# Designing a nanobody against an Hcp1 family protein

Our target was a type VI secretion system effector, an Hcp1 family protein from Alteromonadales.

Target sequence: MEFSGYMKIEGDIQGVIEGSSIRKNRETSIDLFSFKHEIKLPTNVQSGMGNGPVIHQPIVLLKEVDKSTPKLYRALVEKERLNTVEFEWFRYTAQGEELVYYRIELINAHIISISPWTPALEKAESEYLRFMENVTLAYEGITWSWGPDGDVTYQTNWRGEQ

Starting nanobody, numbered sequentially along its chain: QVQLQESGGGLVQAGGSLRLSCAASGNTDNIQVMGWYRQAPGKEREFVASIIGGRLTDYADSVKGRFTISRDNAKNTVYLQMNSLKPEDTAVYYCAVLSFLNWVSGDQKAYWGQGTQVTVSS

The predicted pose of the binder on its target:
Amino acid sequence: MEFSGYMKIEGDIQGVIEGSSIRKNRETSIDLFSFKHEIKLPTNVQSGMGNGPVIHQPIVLLKEVDKSTPKLYRALVEKERLNTVEFEWFRYTAQGEELVYYRIELINAHIISISPWTPALEKAESEYLRFMENVTLAYEGITWSWGPDGDVTYQTNWRGEQ
Amino acid sequence: QVQLQESGGGLVQAGGSLRLSCAASGNTDNIQVMGWYRQAPGKEREFVASIIGGRLTDYADSVKGRFTISRDNAKNTVYLQMNSLKPEDTAVYYCAVLSFLNWVSGDQKAYWGQGTQVTVSS
């Protein structure tokens, strides 16, 4: 199954930060090629019991270098708050319609690193070289939503945690 | 340290099909690129296909339209479906991956399989 995630960003200063997606109905979104996130309850190895508050690790994502890249570097260097960052994953219905089945929304996010790279495997062709970047985001709030209507949802932020 | 094991090679008549598999084991959480290369006798190793992030694919011109690369992320396995095989496709096929040593810096290390022989008879 092919990974099919997209990202949209609204920065506090720069507004909407457009990517280079050419996908119908997702033009100017940022294509995602990998997404990694972990939220964990620290566990005492000796007792096997959770101890301390839940830890939110940053989100690490993989994108291709595109027209969003200079604006993302500006957001990193100038410490611009990203008011919202929205991730969407989709699949096709039996009728061939695109259906978003999972969403993540970050509230008050910040870029904490951008790490560009090119594959270090030799290629015979010289006509196209992939130029990739890993982007790491921290956030104050996060919402997970399941289904096309978002009818199964959970939201947390660090100020509302008890 | 990633270990790669190719399978699916063999002898096939021209026009036939084969599916190569490459299973990655060991420290696989950081694998970002998987691909296939081949080397015919007396020739340099050449690129065949690659896949980044399970979705971004590239092919050598000589195999476009005939070969398809895919990845099963749950199994850490990359496949090469080879259709409409020609005698010119005869080679040892190598699986290769790039794994990140450091996600932040993007430092990469390449790992190679031992290869699997594909022979296409006319």

Every structure you will meet was computed, and every gain, loss or tie was likewise an estimate rather than a measurement.

## The side chains of CDR2 and CDR3

Let's begin with I52Y, in CDR2, where the binder's isoleucine rested against the target's Arg130 and Met132. This variant was a far poorer predicted binder than the starting design, which remained the current lead. It could not be placed reliably on the target, so we can only infer that a tyrosine ring needed more room than the site offered.

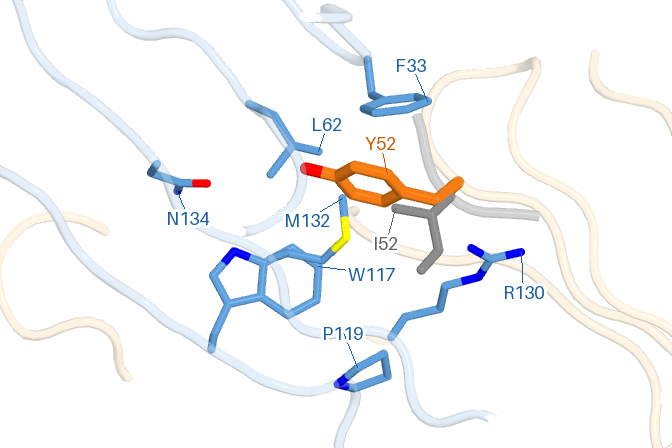
I52Y, overlaid on the earlier pose near target Arg130 and Met132, with the old side chain gray, the new one orange and target residues blue. Each close-up shows one of several predicted models, with close polar atoms joined by dashes; the text follows the consensus of the predictions, so the two can differ.

Now to CDR3 and L98Y. The binder's leucine lay along a target loop, touching Pro119, Ala120 and Leu121. The mutation was predicted to be very harmful. No trustworthy complex emerged, but a long, rigid ring may have been unable to follow the loop as leucine had.

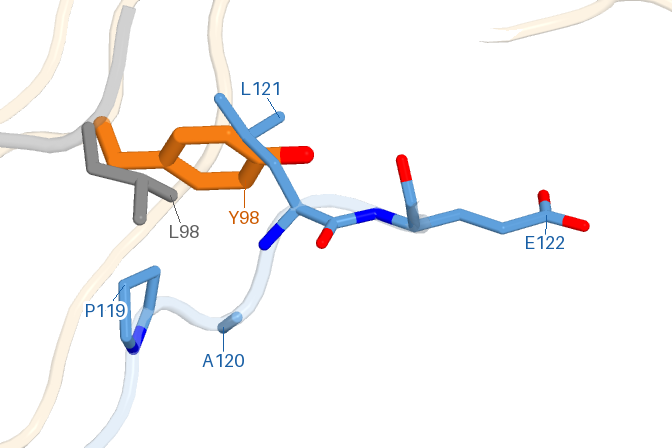
L98Y, superimposed on the earlier pose, beside target Pro119, Ala120 and Leu121.

Back in CDR2, L56R replaced a leucine that touched the target's Phe33, Arg130 and Met132. By the score, this variant was far inferior, and its binding mode was uncertain. A plausible reason is that it put a positive charge on a largely nonpolar patch, right beside a target arginine.

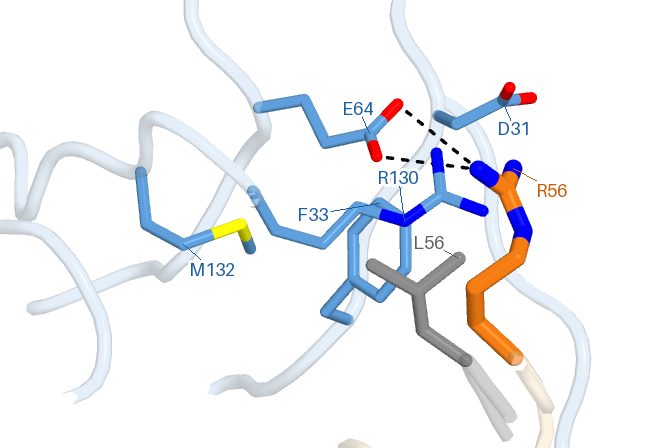
L56R among target Phe33, Arg130 and Met132.

Next door, consider R55N. The binder's Arg55 leaned on the target's Glu2 and Phe33, hydrogen-bonded to Tyr6 and the backbone of Phe3 and Leu32, and formed a salt bridge with Asp31. With asparagine, the nanobody was predicted to bind much more weakly and had no convincing placement. Asparagine can donate hydrogen bonds, but it is neutral and was probably too short to reach those partners.

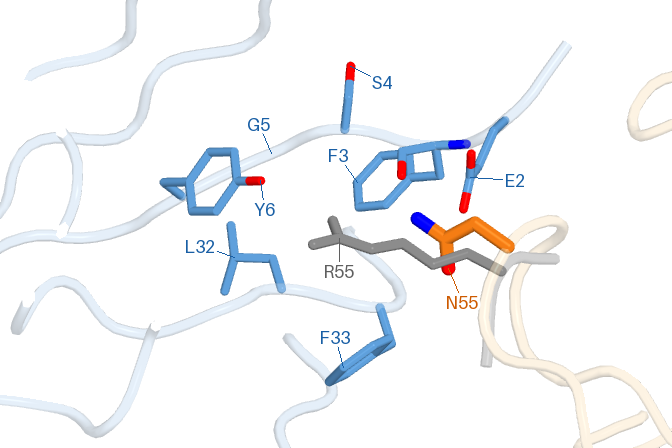
R55N, laid onto the earlier pose, with target Glu2, Phe3, Tyr6, Leu32 and Phe33.

What about R55W, which gave that same arginine's place beside target Asp31 and Phe33 to a large aromatic residue? It was predicted to destabilize the complex severely, leaving no dependable contacts to inspect. Together, the two variants suggested that neither polarity nor bulk alone could replace arginine's combination of reach, charge and hydrogen bonding.

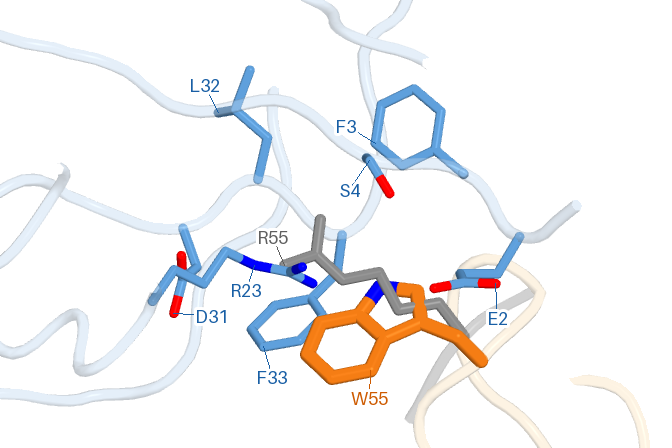
R55W near target Glu2, Phe3, Asp31 and Phe33.

With A110V we returned to CDR3, where the alanine only grazed the target's Leu121. The mutation was predicted to be harmless but no improvement, and it was not kept. Valine did settle against Leu121, and binder Val33 reached target Pro119. However, the backbone hydrogen bonds from binder Trp103 and Val104 to target Asn134 and Ser115 disappeared, so gains and losses may have cancelled.

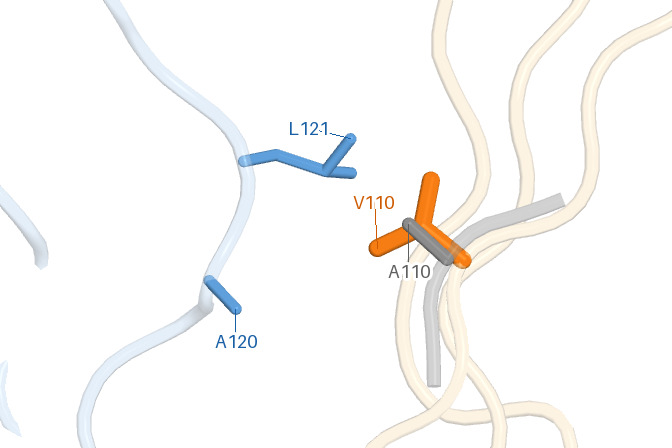
A110V beside target Ala120 and Leu121.

D58R reversed a charge in CDR2, where the aspartate formed salt bridges with the target's Lys123 and Arg130. The result was a much poorer predicted binder. Its position on the target was unresolved, but attraction to those basic residues had presumably turned into repulsion.

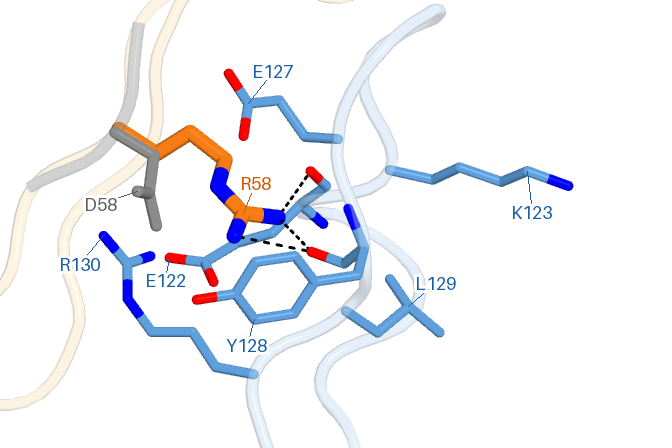
D58R with target Lys123, Glu127 and Arg130.

L98F revisited the CDR3 leucine on target Pro119, Ala120 and Leu121, this time with a ring lacking tyrosine's hydroxyl. It was far inferior by the score and gave no credible arrangement of the complex. Since both aromatics fared badly, the ring's size or shape was a likelier culprit than the hydroxyl.

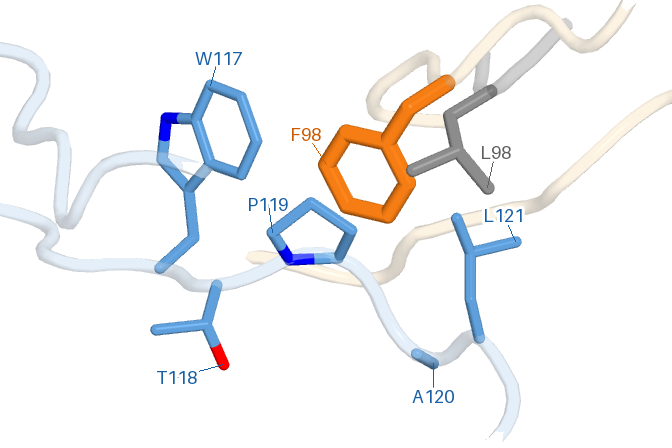
L98F alongside the target stretch from Trp117 to Leu121.

## The CDR2 glycines

G53L added a side chain where the binder's glycine had only brushed the target's Phe3 and Phe33. The variant was predicted to bind more weakly. Leucine made contact with target Phe33 and Leu62, binder Val33 and Ile52 reached target Pro119, and binder Arg45 gained a salt bridge to target Glu122. But Ile52 left target Met132, and binder Arg55 lost its bonds to target Tyr6 and Asp31. Making room for leucine perhaps cost more than the new contacts returned.

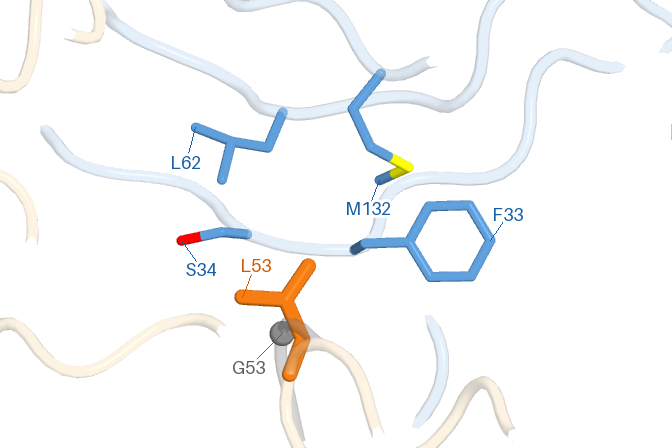
G53L near target Phe33, Leu62 and Met132.

G54H changed the neighboring glycine, which was in faint contact with the target's Glu2 and Phe3. Predicted binding was about the same, and the starting design stayed the current lead. Histidine merely skimmed target Phe33, while binder Arg55 lost its hydrogen bond to target Tyr6. That particular bond therefore seemed dispensable.

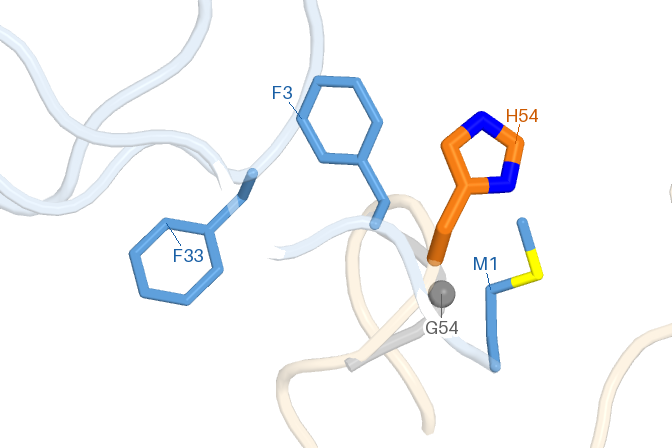
G54H with target Met1, Phe3 and Phe33.

## The target loop and its basic neighbors

Now take three CDR3 mutations together: L98M, S105H and Q108L. Leu98 lay on target Pro119 through Leu121, and Ser105 scarcely reached target Ser115. Gln108 touched target Ala120 and hydrogen-bonded to the backbone of Thr118 and Ala120. The combination was predicted to be harmful.

Met98 kept Pro119 and Leu121 but lost Ala120, His105 met target Ser115 and Asn134, and Leu108 rested on target Trp117. Elsewhere, the contacts with target Pro119 and Glu122 seen with G53L reappeared, while binder Arg55 lost its bonds to target Tyr6 and Asp31, and binder Trp103 its backbone bond to Asn134. Trading hydrogen bonds for nonpolar contact may have been the problem, though we cannot blame any single mutation.

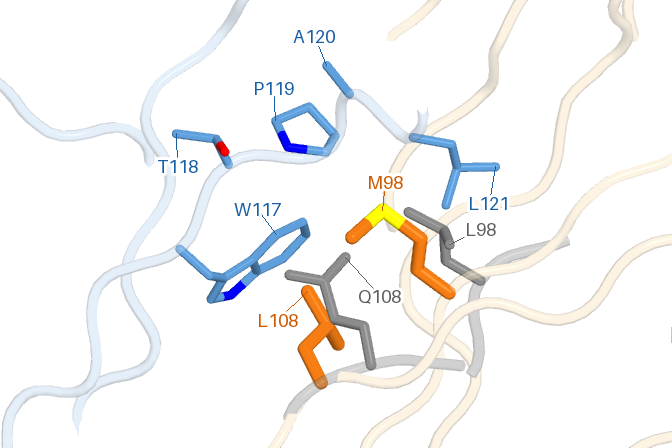
L98M and Q108L along target Trp117 through Leu121.

Another variant combined D58L, A96R and V97S. The binder's Asp58 paired with target Lys123 and Arg130, while in CDR3 Ala96 sat against target Leu121 and Val97 hardly touched it. This set was predicted to destabilize the complex greatly, and no reliable structure resulted. Losing the salt bridges, or crowding Leu121 with an arginine, could have been responsible, but the effects were not separated.

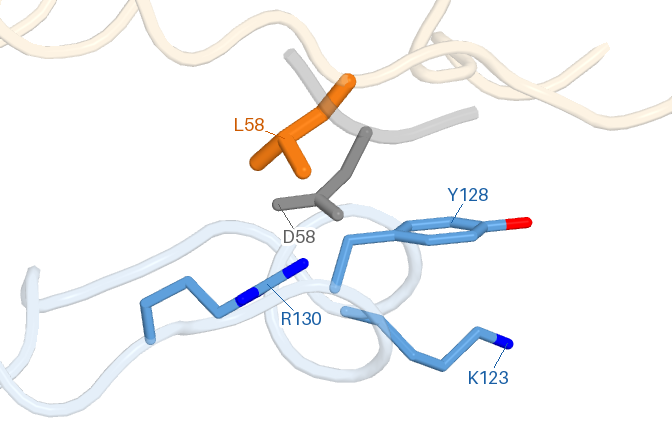
D58L near target Lys123, Tyr128 and Arg130.

D58E kept the binder's negative charge facing target Lys123 and Arg130 and lengthened the side chain by one methylene group. The nanobody was predicted to bind far more weakly, with no well-defined placement. Charge alone was apparently insufficient, and the site may have depended on exactly where aspartate held its carboxylate.

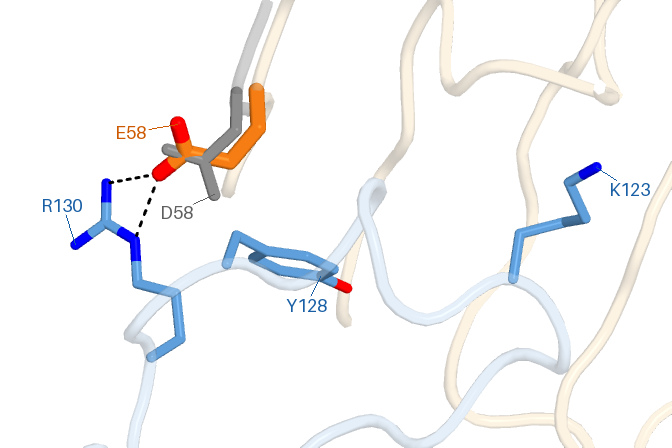
D58E beside target Lys123, Tyr128 and Arg130.

## Around the target's Trp117

Let's move to CDR1 and Q32I, at a glutamine that lay against the target's Trp117. This variant was a better predicted binder and became the current lead. Isoleucine kept the contact with Trp117, and binder Arg55 added one with target Ser4. So small a change in contacts explains little, although a nonpolar side chain may have suited the tryptophan ring better than an amide did.

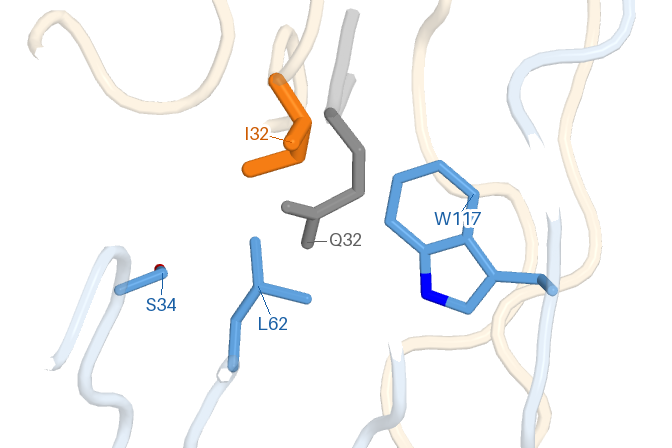
Q32I with target Ser34, Leu62 and Trp117.

On that background, G106A added a methyl group to a CDR3 glycine that lightly touched the target's Trp117 and Asn134. By the score it was level with the current lead, and it was not adopted. Alanine made firmer contact with Trp117, apparently too little to matter by itself.

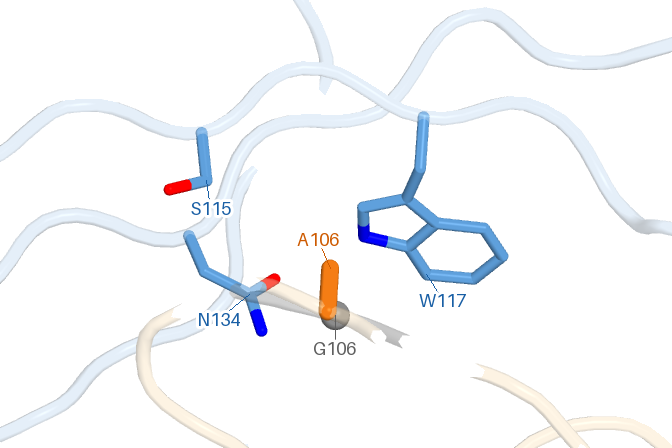
G106A near target Ser115, Trp117 and Asn134.

G106A then appeared together with L98I and S105T. In the current lead, Leu98 lay on target Pro119, Ala120 and Leu121, while Ser105 and Gly106 made only glancing contact, the former with target Ser115 and the latter with Trp117 and Asn134. The trio was predicted to be helpful, and all three mutations joined Q32I in the current lead.

Ile98 retained leucine's partners, Thr105 still only grazed Ser115, and Ala106 rested on Trp117. Isoleucine and threonine both branch close to the backbone and might have steadied CDR3. Because G106A alone had been neutral, at least one of its companions probably contributed, but we cannot say which.

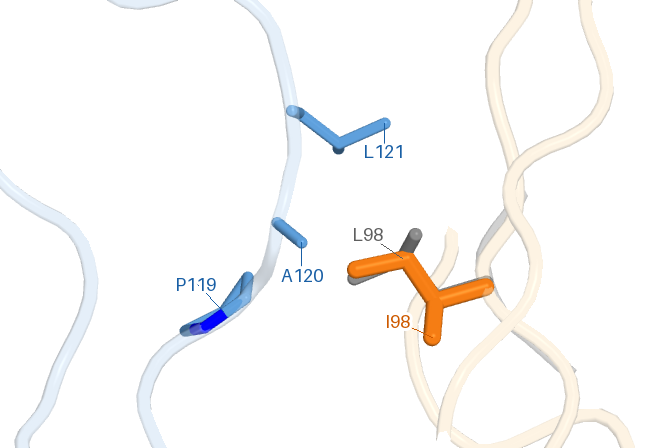
L98I against target Pro119, Ala120 and Leu121.

## Beside the target's Arg130 and Leu121

Now consider L56P, D58E and A110F in one variant. The binder's Leu56 touched target Phe33, Arg130 and Met132, its Asp58 lay against Arg130 in a salt bridge, and its Ala110 just reached target Ala120 and Leu121. This variant was far inferior to the current lead by the score and could not be positioned with any certainty. D58E had already been very harmful in an earlier prediction and may have sufficed here. Proline could also have distorted CDR2, and phenylalanine could have crowded the target loop.

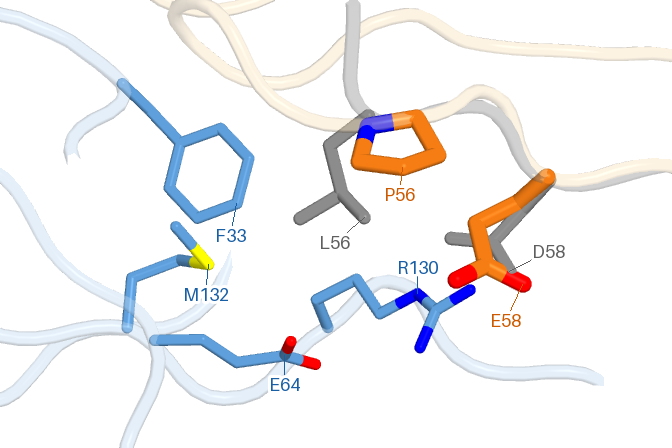
L56P and D58E, overlaid on the earlier pose, with target Phe33, Arg130 and Met132.

## The whole interface

The best design overall carried Q32I, L98I, S105T and G106A. It was a far better predicted binder than the starting nanobody, and its interface was modelled with confidence.

Final sequence: QVQLQESGGGLVQAGGSLRLSCAASGNTDNIIVMGWYRQAPGKEREFVASIIGGRLTDYADSVKGRFTISRDNAKNTVYLQMNSLKPEDTAVYYCAVISFLNWVTADQKAYWGQGTQVTVSS

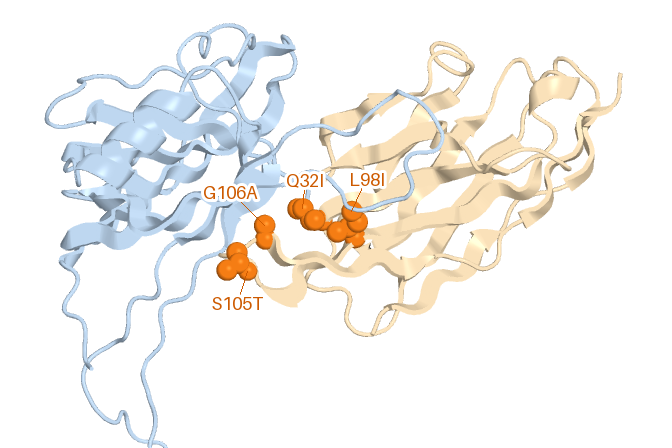
The final complex, with the target pale blue, the binder pale orange and the side chains that differ from the start as orange spheres.

So what did this target want from a binder? Around its Trp117 and the loop from Pro119 to Leu121, the predictions favored closely fitting nonpolar side chains. The binder's Ile32, Val33, Phe100 and Ala106 gathered on the tryptophan, while its Tyr37, Ala96, Ile98 and Trp112 met Leu121. Binder position 32 did better with isoleucine than glutamine, and position 98 suited leucine or isoleucine. The best design also retained hydrogen bonds from its Gln108 to the target loop's backbone, and backbone bonds from its Trp103 and Val104 to target Asn134 and Ser115.

In CDR2, the predictions favored what was already there: aliphatic Ile52 and Leu56 against target Arg130 and Met132, a long, basic Arg55 beside target Phe3 and Phe33, and a short, acidic Asp58 paired with Arg130.

They argued against aromatic rings at binder positions 52 and 98, arginine at 56, leucine at 53, and replacing Arg55 or Asp58, even with glutamate for the latter. Extra contact was not enough by itself, and the predictions favored refining the nonpolar fit while preserving CDR3's hydrogen bonds.